Target, an ATP cone domain protein: MQVIKRDGEIAEFNPDKIYQAILKAAQTVYVLTDDLRQNLAQVTKKVVLDLEEAKVERATISMIQSLVEHRLLGAGYITIAEHYISYRLQRDLERSGYGDHIAVHLHFEQIR

Starting binder, a 75-residue minibinder: SSEEEKKERKLAFEILKLKDEAIEIVEEGSPDSAEKLRKIIKELEKLKEEAKNFPPLVRLINTIIRKLERVIKRQ

Here is the predicted structure of the unmutated complex.
Amino acid sequence: MQVIKRDGEIAEFNPDKIYQAILKAAQTVYVLTDDLRQNLAQVTKKVVLDLEEAKVERATISMIQSLVEHRLLGAGYITIAEHYISYRLQRDLERSGYGDHIAVHLHFEQIR
Amino acid sequence: SSEEEKKERKLAFEILKLKDEAIEIVEEGSPDSAEKLRKIIKELEKLKEEAKNFPPLVRLINTIIRKLERVIKRQ
């Protein structure tokens, strides 16, 4: 399965990027204990399974992010989901300028 | 209780559904996008009242509304 990046480029799917994006949101709120890391790895696995069950050749970044949000909320990680959604909305909906856009875009490429 | 947890989860998914609808509206970019987004905000305000006993959900709703209002102002 492949991923359609925001600029239209096609990339290989890398589930570790999903996991790292979740951890980034979590660490803004919590200390990343081993138990929390393991639970969020399970959230990541469920997202990967959702993508596989969708049987799509290529997933958009928006599809992946919506599945992450769904699985975080379903697992009861509402505050982590809030920070993940806030970060996504700020980058996707509220851009401040070209220079800021380029920096934000490059960061988002690591989690998209 | 288990019933409170079920209610919180149900409301959380309703909030997420409205947020996803809002993102689709923004990505489509139709001339009536601002009006559609304002309707989404009204639905979120109704959900906020239902979620008033769940502070994390109230915060989530307020965050979404704030971001959508900024999008509307840019149009």

The site is a mostly helical face of the target, where nonpolar L73, I78, I85, L89 and L93 lie among charged residues such as E69, E82 and R88. The binder meets it with helices 1 and 3. Nothing here is tested in an assay: all structures and effects on binding come from a model.

## Design 1

Binder V71 rests on target L93, while R74 grazes target E94. What follows from V to R at position 71 with R to D at position 74?

Prediction: The pair is computed to be unfavorable, and no reliable pose emerges. Charge beside L93 or repulsion from E94 could be responsible. The starting binder remains the running best.

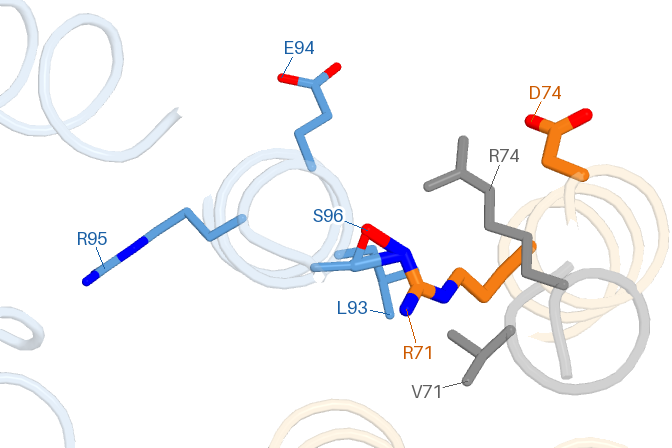
V to R at 71 and R to D at 74 near target L93 and E94, with old side chains gray, new ones orange and target residues blue. The close-ups each come from a single predicted structure, whose polar contacts are dashed; the discussion ignores those that don't recur across predictions.

## Design 2

Binder L16 contacts target E69, H70 and L73, and V71 contacts target L93. How do L to I at position 16 and V to L at position 71 fare?

Prediction: Computed binding is essentially unchanged, so neither is kept. I16 meets target E69 and I85, and L71 stays on L93. Both swaps preserve nonpolar character, which may explain the tie.

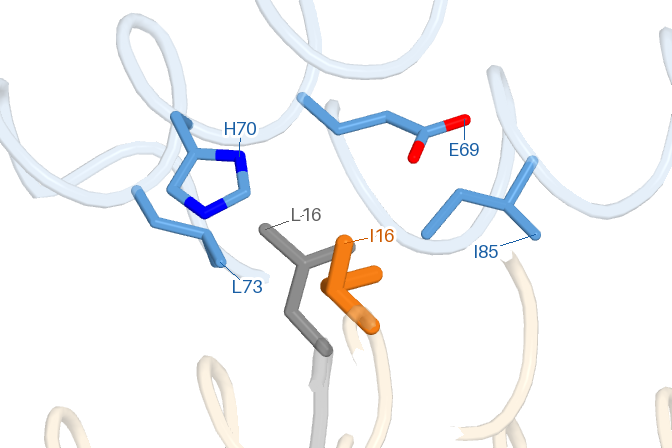
L to I at 16, with target E69, H70, L73 and I85.

## Design 3

Binder L68 only brushes target L93. What does L to K at position 68 do?

Prediction: It is predicted to diminish binding greatly and is dropped. The pose becomes uncertain. So light a contact explains little, but leucine may also support the binder's own fold.

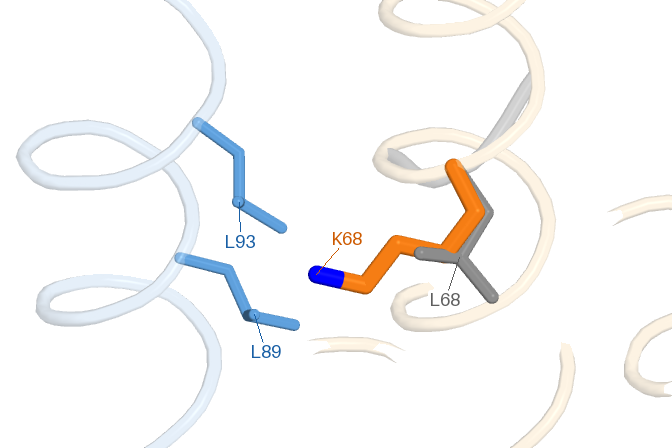
L to K at 68, overlaid on the earlier pose, with target L89 and L93.

## Design 4

Binder L60 lies against target E82 and I85. How about L to K at position 60?

Prediction: This is computed to be highly unfavorable, with no dependable placement, and L60 stays. Although lysine could pair with E82, burying its charge near I85 probably costs more.

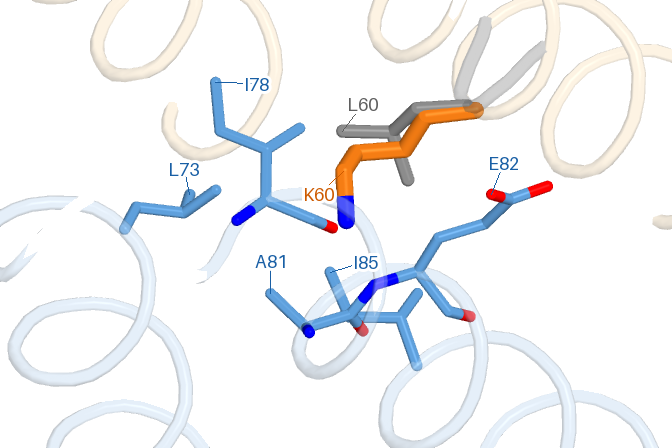
L to K at 60, overlaid on the earlier pose, with target I78, E82 and I85.

## Design 5

Binder E14 has no lasting target contact, and I23 touches target L89. What comes of E to Q at position 14 with I to K at position 23?

Prediction: Together they are predicted to diminish binding, leave the pose unsettled and are discarded. Lysine near target L89 and R88 is a plausible cause, though it is not tried alone.

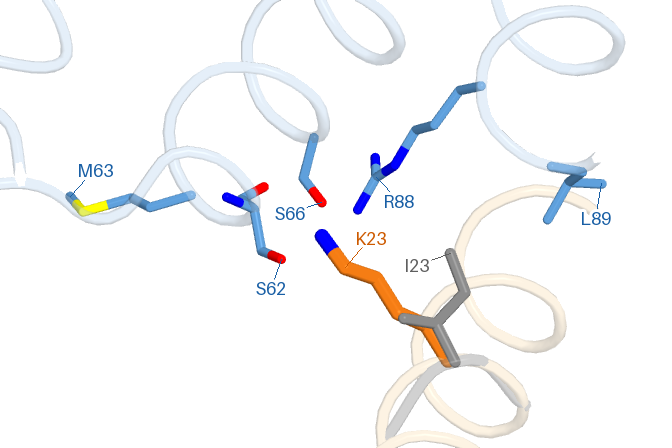
I to K at 23, overlaid on the earlier pose, with target R88 and L89.

## Design 6

Binder L16 sits against target E69, H70 and L73. What happens with L to N at position 16?

Prediction: The change is predicted to boost binding greatly, giving a new running best. N16 keeps the L73 contact, while binder T63 gains a hydrogen bond to target E82 and binder R70 loses its salt bridge to target E94. A shorter, polar side chain may sit more comfortably beside E69 and H70, though the contacts hardly explain so large a gain.

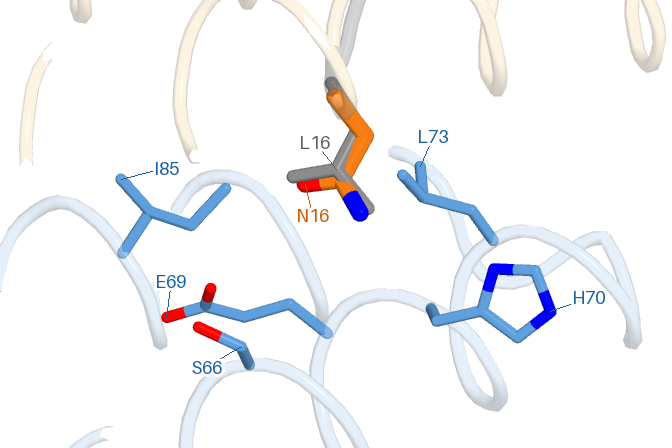
L to N at 16, with target E69, H70 and L73.

## Design 7

Binder I23 now touches target R88, and I64 grazes target I85. What is the effect of I to A at position 23 with I to N at position 64?

Prediction: The combination is computed to be very unfavorable and is not kept. No trustworthy pose is found. Both changes remove nonpolar bulk, probably weakening packing, but their shares cannot be separated.

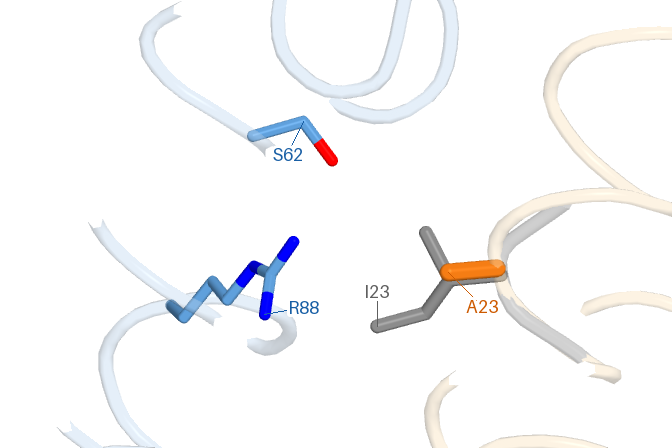
I to A at 23, overlaid on the earlier pose, with target S62 and R88.

## Design 8

Binder K67 lies along target S86, L89 and L93 and hydrogen-bonds to Q90. Where does K to L at position 67 lead?

Prediction: It is predicted to diminish binding, so lysine stays. L67 touches target L89 and Q90, but the Q90 hydrogen bond disappears, as does the one from binder T63 to target E82. Leucine's packing apparently fails to repay those losses.

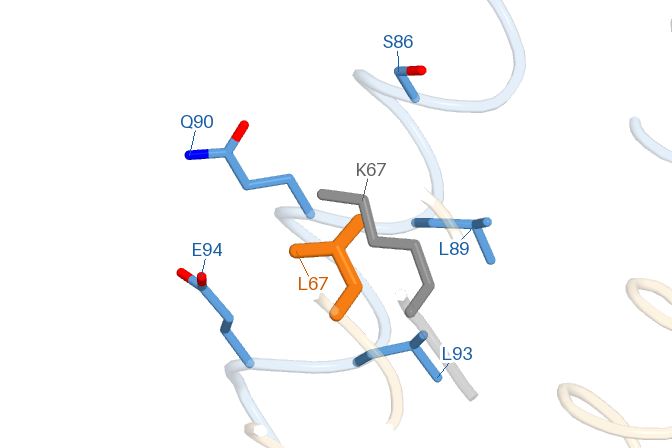
K to L at 67, with target S86, L89, Q90 and L93.

## Design 9

Binder D20 hydrogen-bonds to target S66 and sits near the like-charged E69, while V71 now lacks a steady partner. What of D to N at position 20 with V to A at position 71?

Prediction: The pair is computed to be favorable and joins the running best. The binder shifts: N20 skims target E69 and R88, A71 meets target Y98, and N16 hydrogen-bonds to target E69. Less repulsion and a closer fit may both help, but neither change can be credited alone.

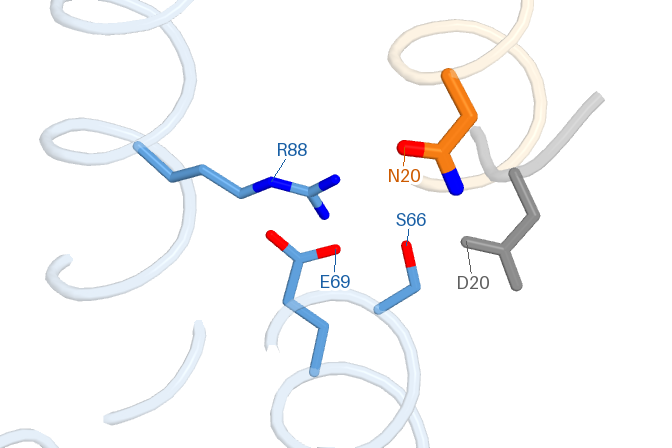
D to N at 20, with target S66, E69 and R88.

## Design 10

Binder T63 now makes only slight contact with target S86. What does T to S at position 63 bring?

Prediction: The swap is computed to be unfavorable and is set aside. S63 hydrogen-bonds to target S86, but binder K67 loses its bond to target Q90. Threonine's methyl group may help maintain the local fit.

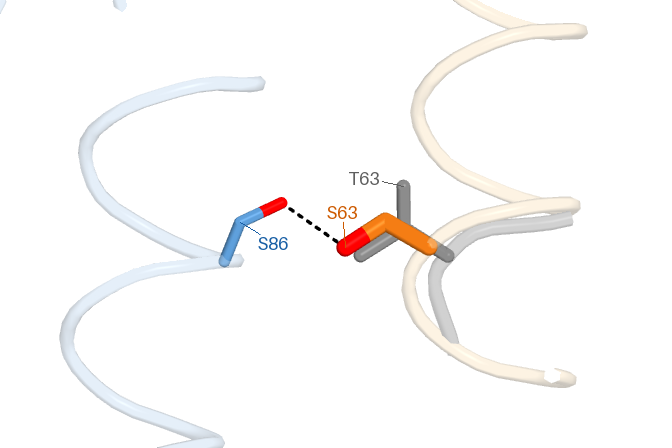
T to S at 63, with target S86.

## Design 11

Binder A12 nestles against target L73. How does A to R at position 12 turn out?

Prediction: Arginine is predicted to diminish binding sharply, and no clear pose survives. A long, charged side chain probably finds no room against L73. Alanine stays.

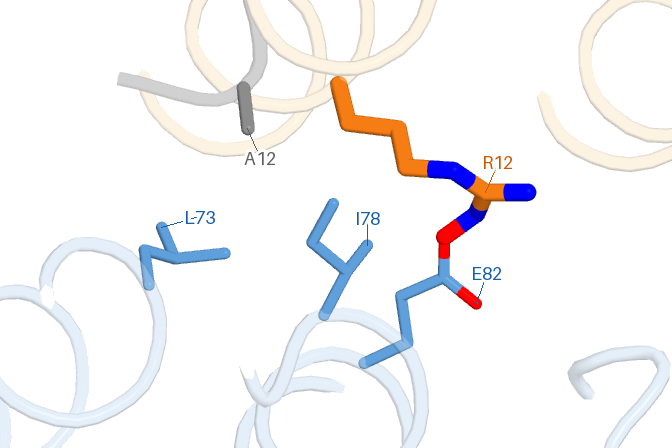
A to R at 12, with target L73, I78 and E82.

## Design 12

Binder K19 forms a salt bridge with target E69, touches I85 and L89, and lies near the positive R88. What results from K to E at position 19?

Prediction: The reversal is computed to be strongly unfavorable, with no convincing pose, and is dropped. Turning the attraction to E69 into repulsion likely outweighs any pairing with R88.

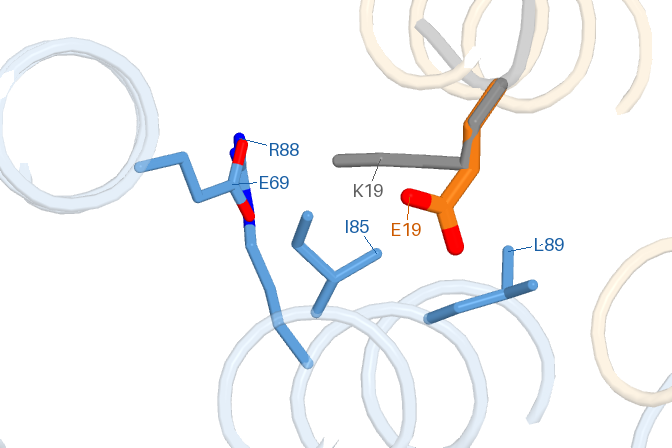
K to E at 19, overlaid on the earlier pose, with target E69, I85, R88 and L89.

## Design 13

Binder I64 leans on target L89. What about I to Q at position 64?

Prediction: This is predicted to diminish binding severely and leaves the placement unresolved, so I64 stays. As with asparagine in design 7, a polar amide seems ill suited to these nonpolar surroundings.

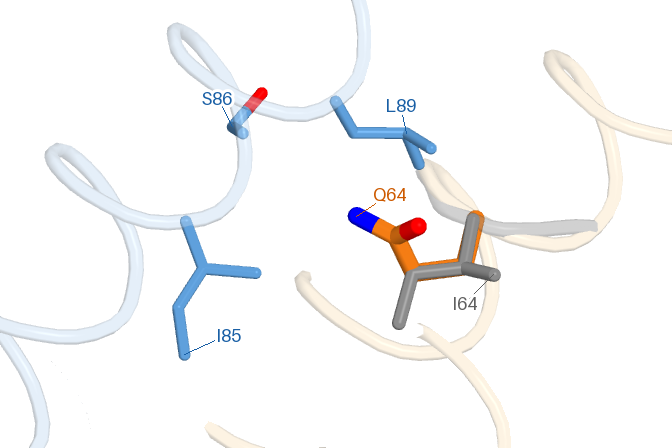
I to Q at 64, overlaid on the earlier pose, with target I85, S86 and L89.

## Design 14

Binder K67 contacts target L89, Q90 and L93, hydrogen-bonding to Q90, while R74 brushes target Y98, G99 and D100. How do K to L at position 67 and R to S at position 74 combine?

Prediction: The pair is computed to be roughly neutral and is not adopted. L67 touches L89 and Q90, and S74 has no stable partner. Why leucine fares differently than in design 8 is unclear, since both the background and position 74 differ.

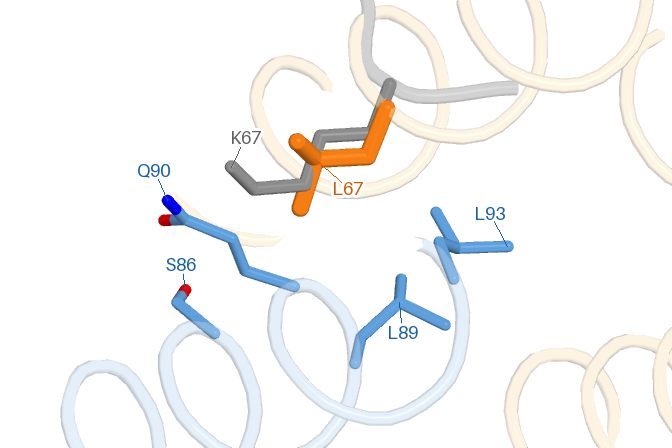
K to L at 67, with target S86, L89, Q90 and L93.

## Design 15

Binder A12 still faces target L73. What follows from A to Q at position 12?

Prediction: Glutamine is computed to be very unfavorable and is discarded. Q12 still touches L73, but binder E8, R9 and F13 lose their packing against target I78, G74 and H70, respectively, despite gains elsewhere. Like arginine, it is probably too large, and may prop helix 1 away.

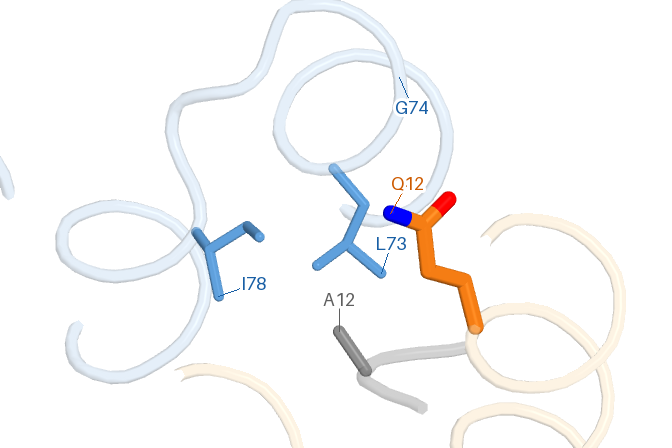
A to Q at 12, with target L73, G74 and I78.

## Design 16

Binder K67 retains its contacts with target L89 and L93 and its hydrogen bond to Q90. What happens with K to I at position 67?

Prediction: Isoleucine is predicted to boost binding and enters the running best. I67 fits against target S86, L89 and Q90, and binder R9 regains a hydrogen bond to the backbone of target G74, though N16 loses its bond to target E69. Since leucine brings no gain, isoleucine's branching near the backbone probably matters more than nonpolarity alone.

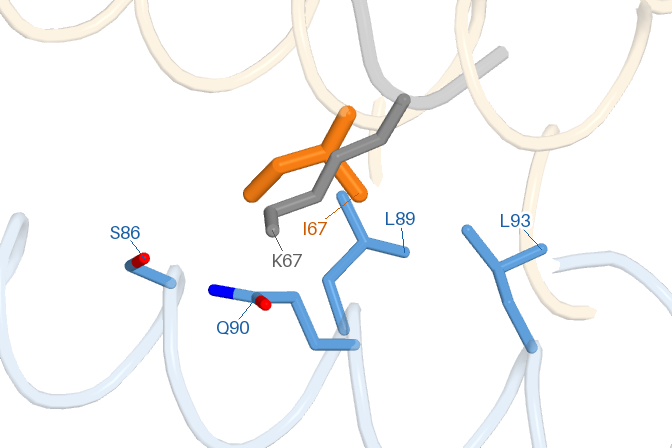
K to I at 67, with target S86, L89, Q90 and L93.

## Design 17

Binder R74 now lies against target G99 and forms a salt bridge with D100. What does R to S at position 74 do?

Prediction: Computed binding stays about level, and arginine is retained. S74 hydrogen-bonds to the backbone of target G99, perhaps making up for the lost salt bridge.

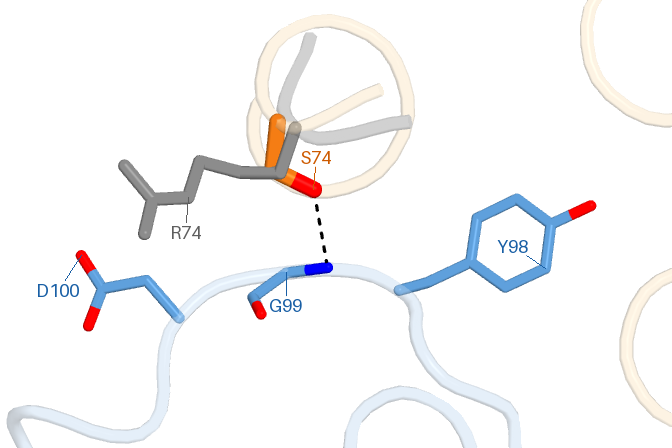
R to S at 74, with target Y98, G99 and D100.

## The resulting binder

The overall best is design 16: SSEEEKKERKLAFEINKLKNEAIEIVEEGSPDSAEKLRKIIKELEKLKEEAKNFPPLVRLINTIIRILERAIKRQ

It carries L to N at position 16, D to N at position 20, K to I at position 67 and V to A at position 71. Its modelled interface is confident, and it is predicted to bind far better than the starting binder.

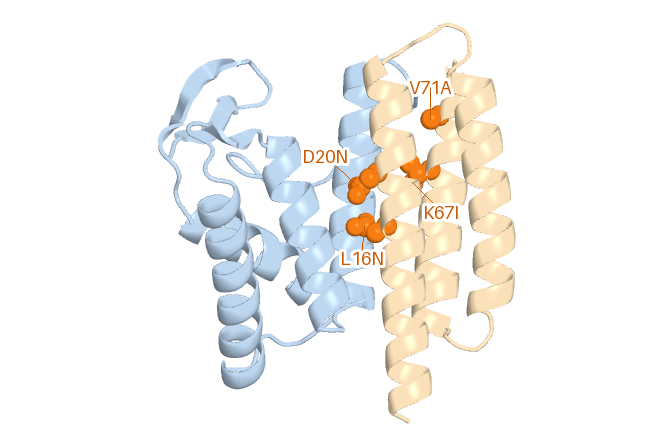
The final complex, with the target pale blue, the binder pale orange and the changed side chains as orange spheres.

## What this target wants

On binder helix 1, the predictions favor a small A12 against target L73, with F13 packing alongside, a compact polar N16, and a positive K19 paired with target E69. On helix 3, they favor nonpolar L60, I64 and L68 near target I85 and L89, threonine at 63 near target E82, and isoleucine at 67 against target S86, L89 and Q90. Neutral N20 and small A71 are favored as a pair, and support for I23 also comes only from paired changes. Position 74 accepts arginine or serine.

The predictions argue against bulk at position 12, negative charge at 19, lysine at 60 or 68, and a polar amide at 64.